A methionine sat in the middle of a greasy helical face on our target, a phage protein of the NinX family, with leucines and isoleucines around it and charged residues at the rim.

The target sequence was: GHYFCRAGGNRPDGLNEPVTIIEKYRISILDQLTEWCVDAKGVSPIFDTRPLRAAMIVFLLMQEANNA

We began with this 93-residue minibinder: MSNLVKILLKNGYKKDNAEEFVSLFRRVLRKSKGKSFSEEEEEEILEVLVSIVKNGKSPSEYHKVLKDLVAKFGGKISVDMLPAFVFLLRDMQ

Modelled complex:
């Protein structure tokens, strides 16, 4: 079977998965050989072997910076 | 040690991971939307998130709980902050 979900970077209930957050907030993930360099506007880079972990940390730090 | 760290230790998290998470959690919540959360509010939010990780499994099962939490705190919490915290809590188990 198949089904069609609403697109646009947000779920209907307003809660997003990590990949959607990365896209929505333009989080950059760059391969640096033994680890990943993850950053976004206004946030210092985070280096981590697990890129999705670093991306969520960067996203949360963006919220702190934007709320100042 | 903060009560937030104690909550995570009680739920099986290692001390170093708990301290790192709580540091981030406090920084983000205390600056959210120009408003701060009380210690009691911080503890309530963390207990809900940990409960989701320990008991709840799928997004469909925990989305209602998180929506209710967002509604309770109005404009103090963005809709994406809670799933990001849930992800991190799951990742550091």
């Amino acid at each position: 079977g198949h089904y069609f979900c609403r697109a646009g970077g947000n779920r209907p209930d307003g809660l997003n998965e990590p990949v959607t957050i990365i896209e929505k907030y333009r989080i950059s993930i760059l391969d640096q050989l033994t680890e990943w360099c993850v950053d976004a506007k206004g946030v210092s880079p985070i280096f981590d072997t697990r890129p999705l972990r670093a991306a969520m940390i960067v996203f949360l730090l963006m919220q702190e910076a934007n709320n100042a | 040690m903060s009560n937030l760290v104690k909550i995570l230790l009680k739920n099986g998290y290692k001390k170093d991971n708990a301290e790192e998470f709580v540091s981030l959690f406090r920084r983000v919540l205390r600056k959210s939307k120009g408003k701060s959360f009380s210690e009691e509010e911080e503890e309530e939010i963390l207990e809900v998130l940990v409960s989701i990780v320990k008991n709840g499994k799928s997004p469909s099962e925990y989305h209602k709980v998180l929506k209710d939490l967002v509604a309770k705190f109005g404009g103090k919490i963005s809709v994406d902050m809670l799933p990001a915290f849930v992800f991190l809590l799951r990742d550091m188990q």

Every structure here was predicted, and every effect on binding was inferred from those models rather than measured. The binder's helices 2 and 5 covered the face around that methionine, M56, while its helix 4 met a target loop carrying D13 and L15. Each variant changed the binder and was compared with the baseline, the best design up to that point.

## Variant 1: positions 32 and 35

We changed S to A at position 32 and K to G at position 35. Both were loop residues, and only S32 brushed the target, at N67. Predicted binding was unchanged. A32 still grazed N67, and although binder M81 lost touch with target L60, these loop side chains seemed to matter little.

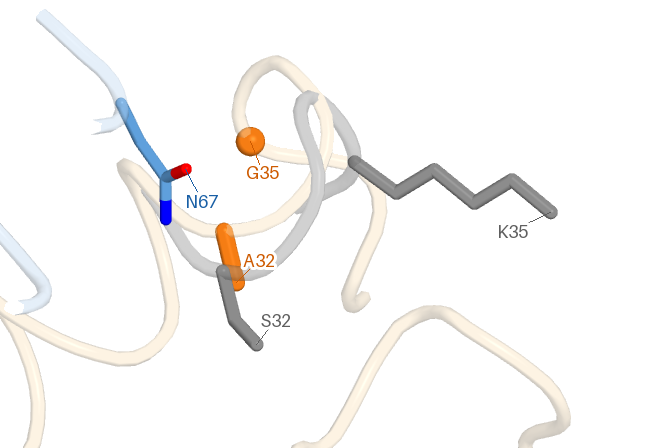
S to A at 32 and K to G at 35 beside target N67, with old side chains gray, new ones orange and target residues blue. The close-ups each come from a single predicted structure, whose polar contacts are dashed; the text goes by what most predictions agree on, which may be fewer bonds.

## Variant 2: position 67

Next came K to Y at position 67, where the helix 4 lysine lay against target D13 and L15. The variant was predicted to bind about as well as the baseline. The tyrosine only skimmed those residues, suggesting that the lysine's contacts were dispensable.

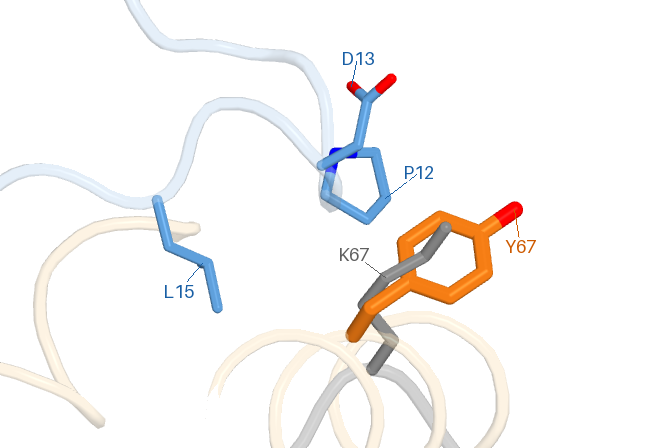
K to Y at 67, with target P12, D13 and L15.

## Variant 3: position 84

On helix 5, A to K at position 84 replaced a small residue nestled against target M56, F59 and L60. Predicted binding was sharply reduced, and the complex could not be modelled with confidence. A long, charged side chain probably had neither room nor a polar partner there.

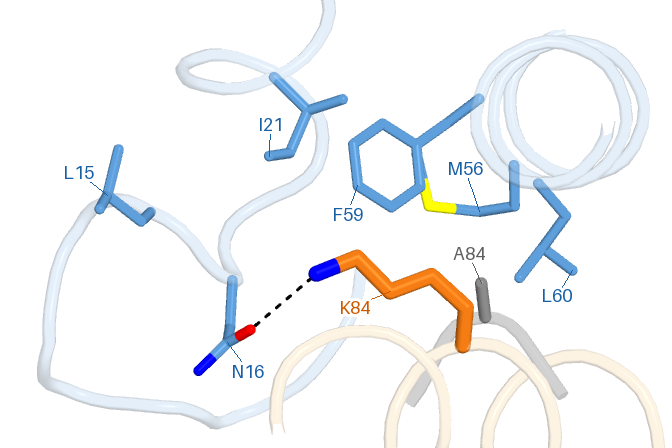
A to K at 84, with target residues including M56, F59 and L60.

## Variant 4: positions 31 and 87

We paired K to Y at position 31 with F to M at position 87. K31 had touched target E64 and made a backbone hydrogen bond with N67, while F87 rested on P18, L52 and M56. The pair was computed to be unfavorable. Y31 hardly reached E64, whereas M87 kept the ring's partners and added R53. Either the lost rim contacts or the missing flat ring could have been responsible.

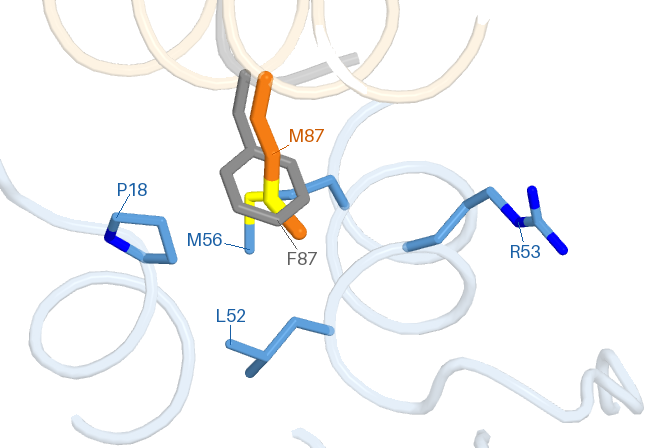
F to M at 87, with target P18, L52, R53 and M56.

## Variant 5: positions 32 and 63

Here S to A at position 32, near target N67, accompanied H to Q at position 63. The histidine had hydrogen-bonded to target D13 and leaned on L15. Predicted binding held steady. Q63 kept only L15, A32 made no lasting contact, and binder M81 slipped off L60. The hydrogen bond apparently contributed little.

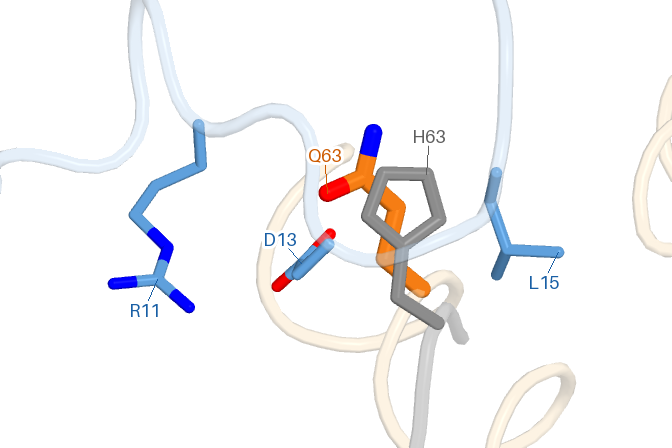
H to Q at 63, with target R11, D13 and L15.

## Variant 6: positions 85 and 87

We tried F to M at position 85 and F to L at position 87. The first ring had covered target L60, the second P18, L52 and M56. This variant was predicted to bind far worse. Both replacements kept those partners, but binder L24 lost I57 and binder P83 lost L15, while binder D91 gained contact with R50. Perhaps the smaller side chains filled the space less well and let the binder shift.

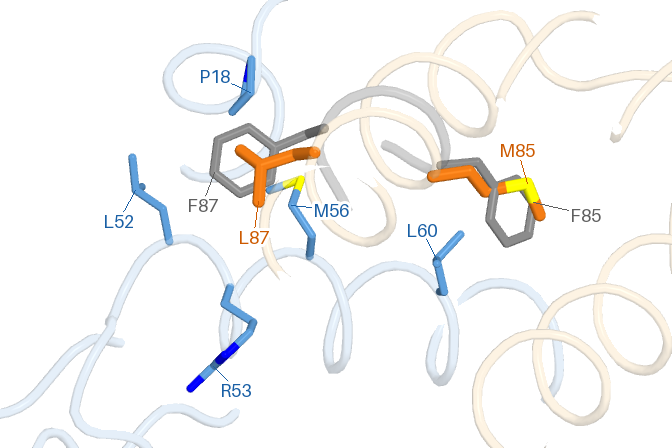
F to L at 87 and F to M at 85, with target P18, L52, R53, M56 and L60.

## Variant 7: positions 31 and 81

K to A at position 31 came with M to T at position 81. The lysine had contacted target E64 and N67, and the methionine L60. Predicted binding was improved, and both changes entered the baseline. A31 still met E64, T81 lightly touched F59, L60 and Q63, and binder K67 let go of D13. These contacts did not explain the gain, and neither change could be credited alone.

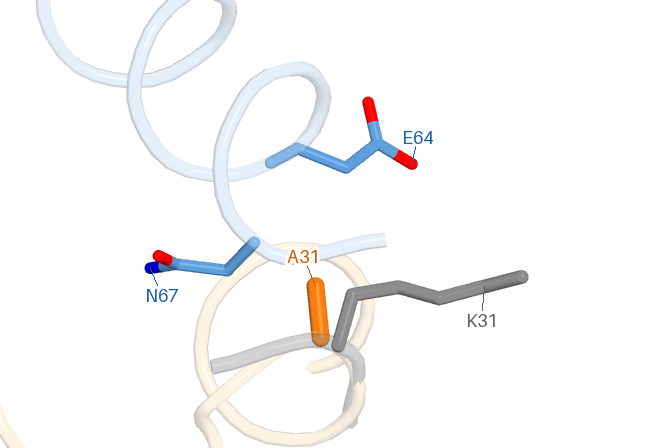
K to A at 31, with target E64 and N67.

## Variant 8: positions 24 and 87

We combined L to F at position 24 with F to D at position 87. L24, on helix 2, had lain across target I57, L60 and L61, and F87 across P18, L52 and M56. The combination was computed to be strongly unfavorable. F24 retained its partners, but D87 held only M56. A charge on that nonpolar patch was the likelier culprit, though crowding by F24 remained possible.

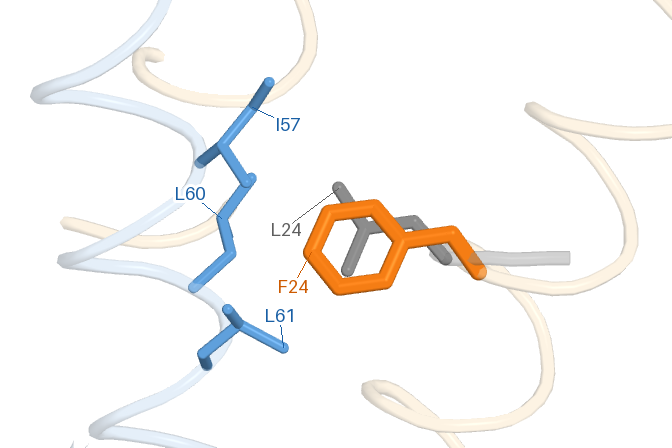
L to F at 24, with target I57, L60 and L61.

## Variant 9: position 88

L to A at position 88 shortened a helix 5 side chain that sat against target R53, M56 and I57. Predicted binding was greatly reduced. The alanine made no stable contact, so the leucine's reach and hydrophobic bulk were probably what this spot required.

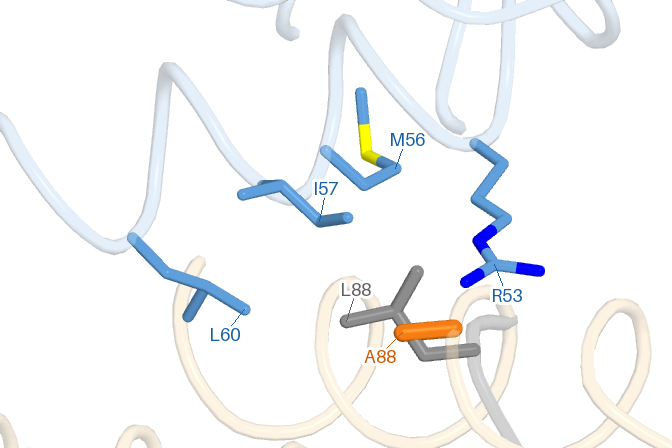
L to A at 88, with target R53, M56, I57 and L60.

## Variant 10: position 66

With L to V at position 66, we trimmed a helix 4 residue touching target L15. Predicted binding stayed much the same. Valine still reached L15, so a smaller nonpolar group seemed sufficient.

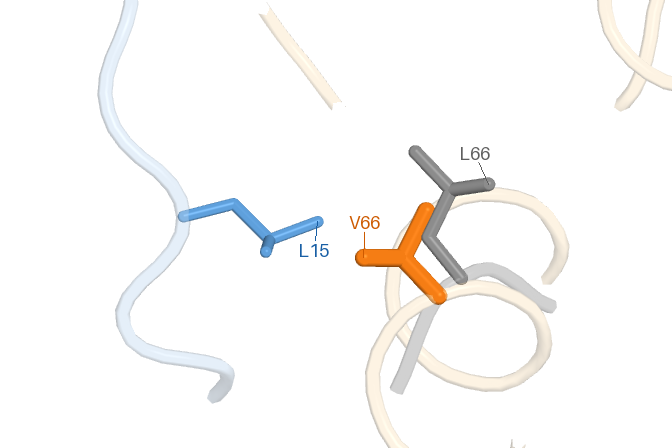
L to V at 66, with target L15.

## Variant 11: positions 87 and 91

Then came F to R at position 87 and D to Y at position 91. F87 had occupied the target's patch at P18, L52 and M56, and D91 had formed salt bridges with R50 and R53. The variant was predicted to bind much worse, and no reliable arrangement of the complex emerged. Losing the acid while adding a positive charge near the target's arginines plausibly hurt on both counts.

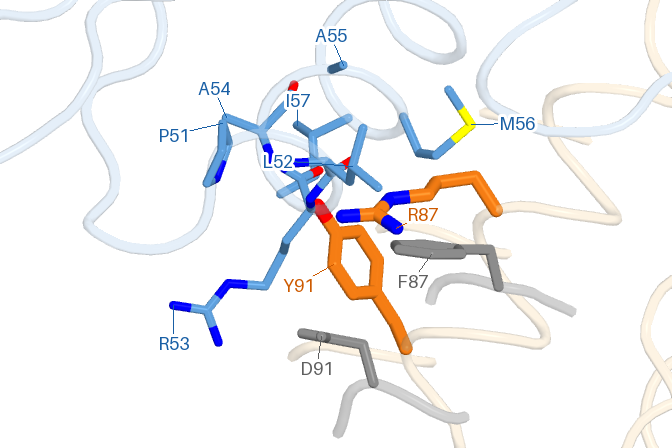
F to R at 87 and D to Y at 91, laid onto the baseline's pose, with target residues including L52, R53 and M56.

## Variant 12: positions 80 and 87

D to N at position 80 joined F to M at position 87. D80 had made a salt bridge with target K24 and hydrogen bonds to N16 and Y25, while F87 covered P18, L52 and M56. Predicted binding was heavily reduced. N80 hydrogen-bonded to G14 and N16 but lost K24 and Y25. M87 kept its partners, and binder T81 settled against L60 and Q63. The drop exceeded that of variant 4, which also carried M87, hinting that the acid mattered, though the backgrounds differed.

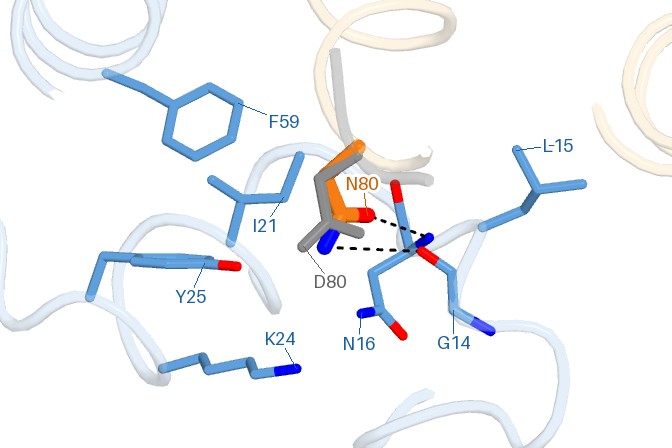
D to N at 80, with target residues including G14, N16, K24 and Y25.

## Variant 13: position 18

A to S at position 18 altered a helix 2 residue with no lasting target contact. The change was computed to be neutral. Serine also stayed clear of the target, which presumably explained the result.

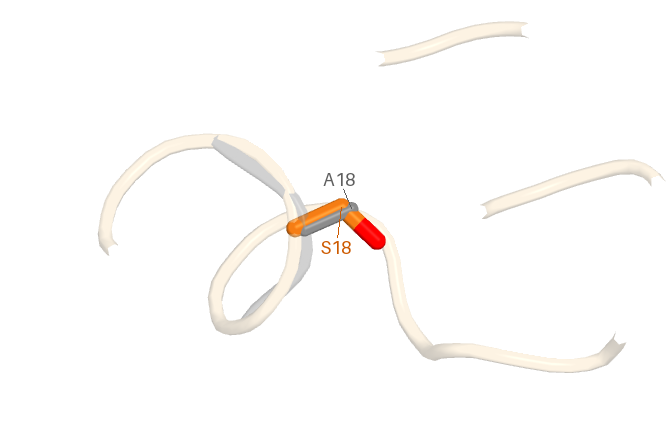
A to S at 18, with no target residue close enough to draw.

## Variant 14: positions 24 and 27

On the same helix, we made L to V at position 24 and R to I at position 27. L24 had spanned target I57, L60 and L61, and R27 had formed a salt bridge with E64. Together they were computed to be highly unfavorable. V24 reached only L60, and I27 touched E64 with no charge to offer. Thinner packing, the lost ion pair or both could have accounted for it.

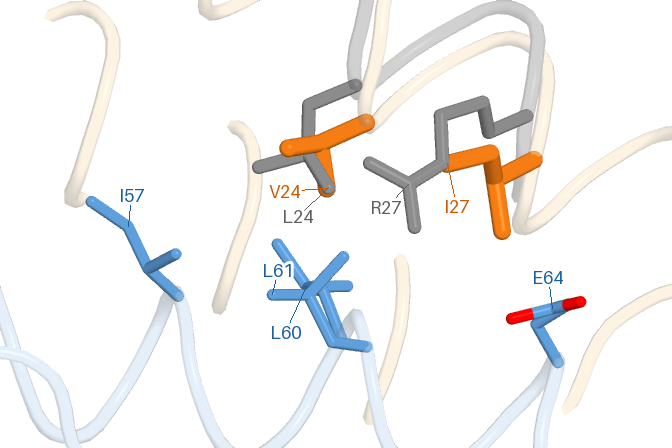
L to V at 24 and R to I at 27, with target I57, L60, L61 and E64.

## Variant 15: positions 63 and 81

We paired H to E at position 63 with T to M at position 81. H63 had hydrogen-bonded to the backbone of target D13 and touched L15, while T81 grazed F59, L60 and Q63. Predicted binding was essentially unchanged. E63 kept only L15, and the restored methionine regained L60. Both positions looked tolerant, unless their effects cancelled.

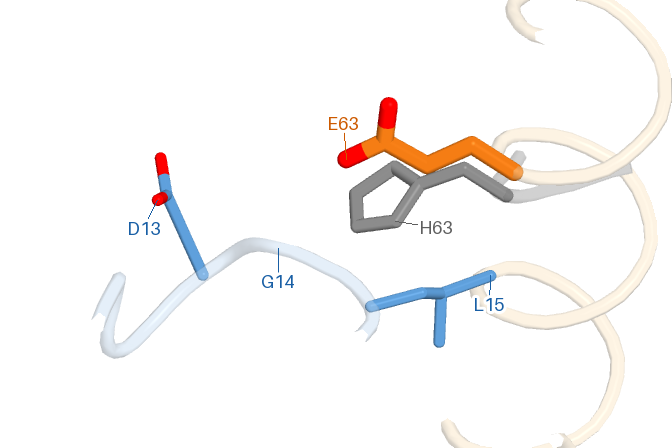
H to E at 63, with target D13, G14 and L15.

## Variant 16: position 83

P to F at position 83 replaced a helix 5 proline that touched target L15. This variant was predicted to bind better and became the baseline. The ring reached E17, P18, I21 and M56, while binder P59 picked up L15. It probably filled a largely nonpolar space that proline had left open.

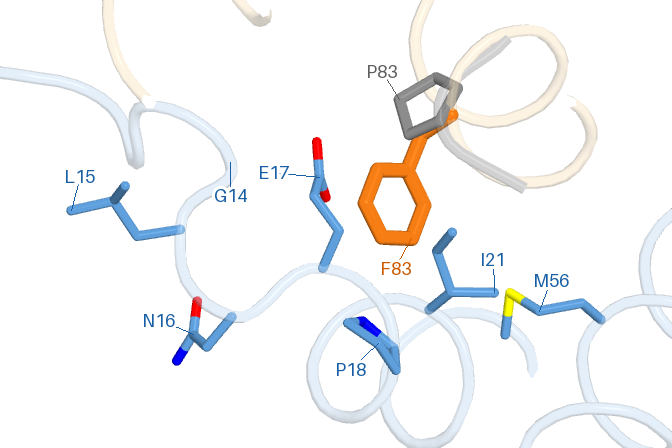
P to F at 83, with target residues including E17, P18, I21 and M56.

## Variant 17: position 48

V to I at position 48 enlarged a helix 3 residue that lay outside the interface. Predicted binding did not move appreciably. Isoleucine made no steady target contact either, as one might expect of so mild a change there.

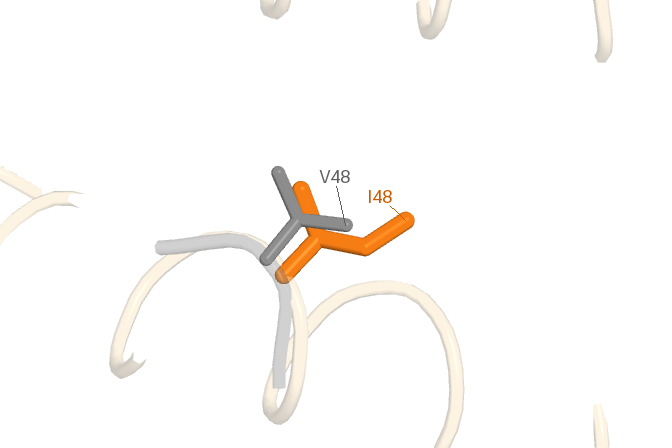
V to I at 48, with no target residue near enough to show.

## Variant 18: positions 85 and 87

We combined F to A at position 85 with F to I at position 87, whose rings had covered target L60 and the patch at P18, L52 and M56, respectively. Predicted binding was severely reduced. A85 lost the target, although I87 kept its partners. Binder F83 also came off M56, and binder P59 off L15, suggesting that the rings had supported the packing around them.

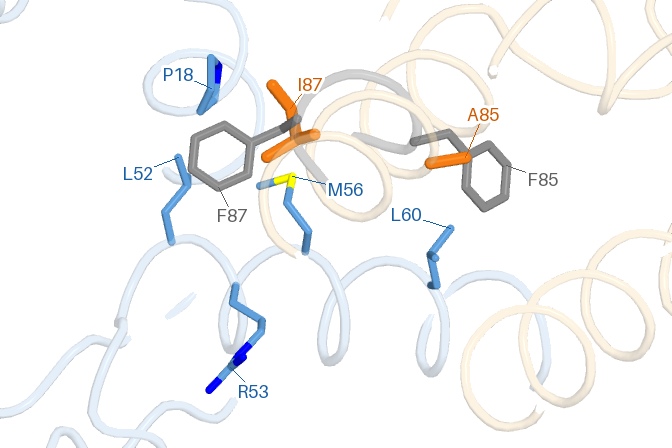
F to I at 87 and F to A at 85, with target P18, L52, R53, M56 and L60.

## What the predictions favored

The best design was variant 16, carrying K to A at position 31, M to T at position 81 and P to F at position 83. It was predicted to bind far better than the starting design, with a confidently modelled interface.

Its sequence was: MSNLVKILLKNGYKKDNAEEFVSLFRRVLRASKGKSFSEEEEEEILEVLVSIVKNGKSPSEYHKVLKDLVAKFGGKISVDTLFAFVFLLRDMQ

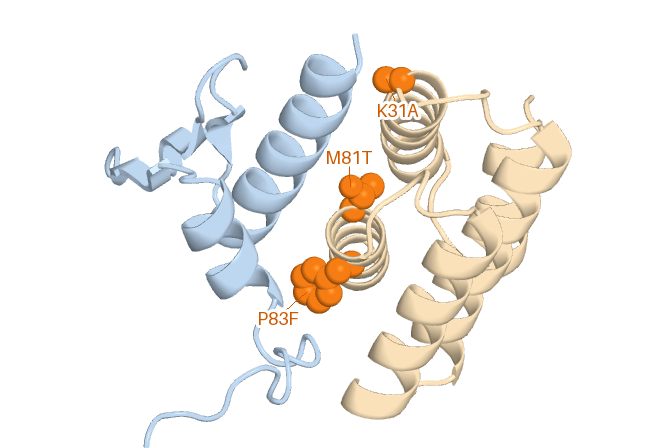
The final complex, with the target pale blue, the binder pale orange and side chains that differ from the start as orange spheres.

The predictions favored a close hydrophobic fit around target M56 and L60, supplied mainly by the binder's helix 5. Single changes supported an aromatic ring at 83, alanine over lysine at 84, and leucine's bulk at 88. Paired changes pointed, less directly, to phenylalanine at 85 and 87 and leucine at 24. Every variant that replaced F87 was predicted to bind worse, though each carried another change.

At the rim, the models favored keeping complementary charges, again on paired evidence: binder R27 against target E64, D80 against K24, and D91 against R50 and R53. Binder positions 63, 66 and 67, facing the target's loop, were forgiving. The things to avoid were charge on the nonpolar face, smaller side chains at its hydrophobic anchors, and loss of the salt bridges around it.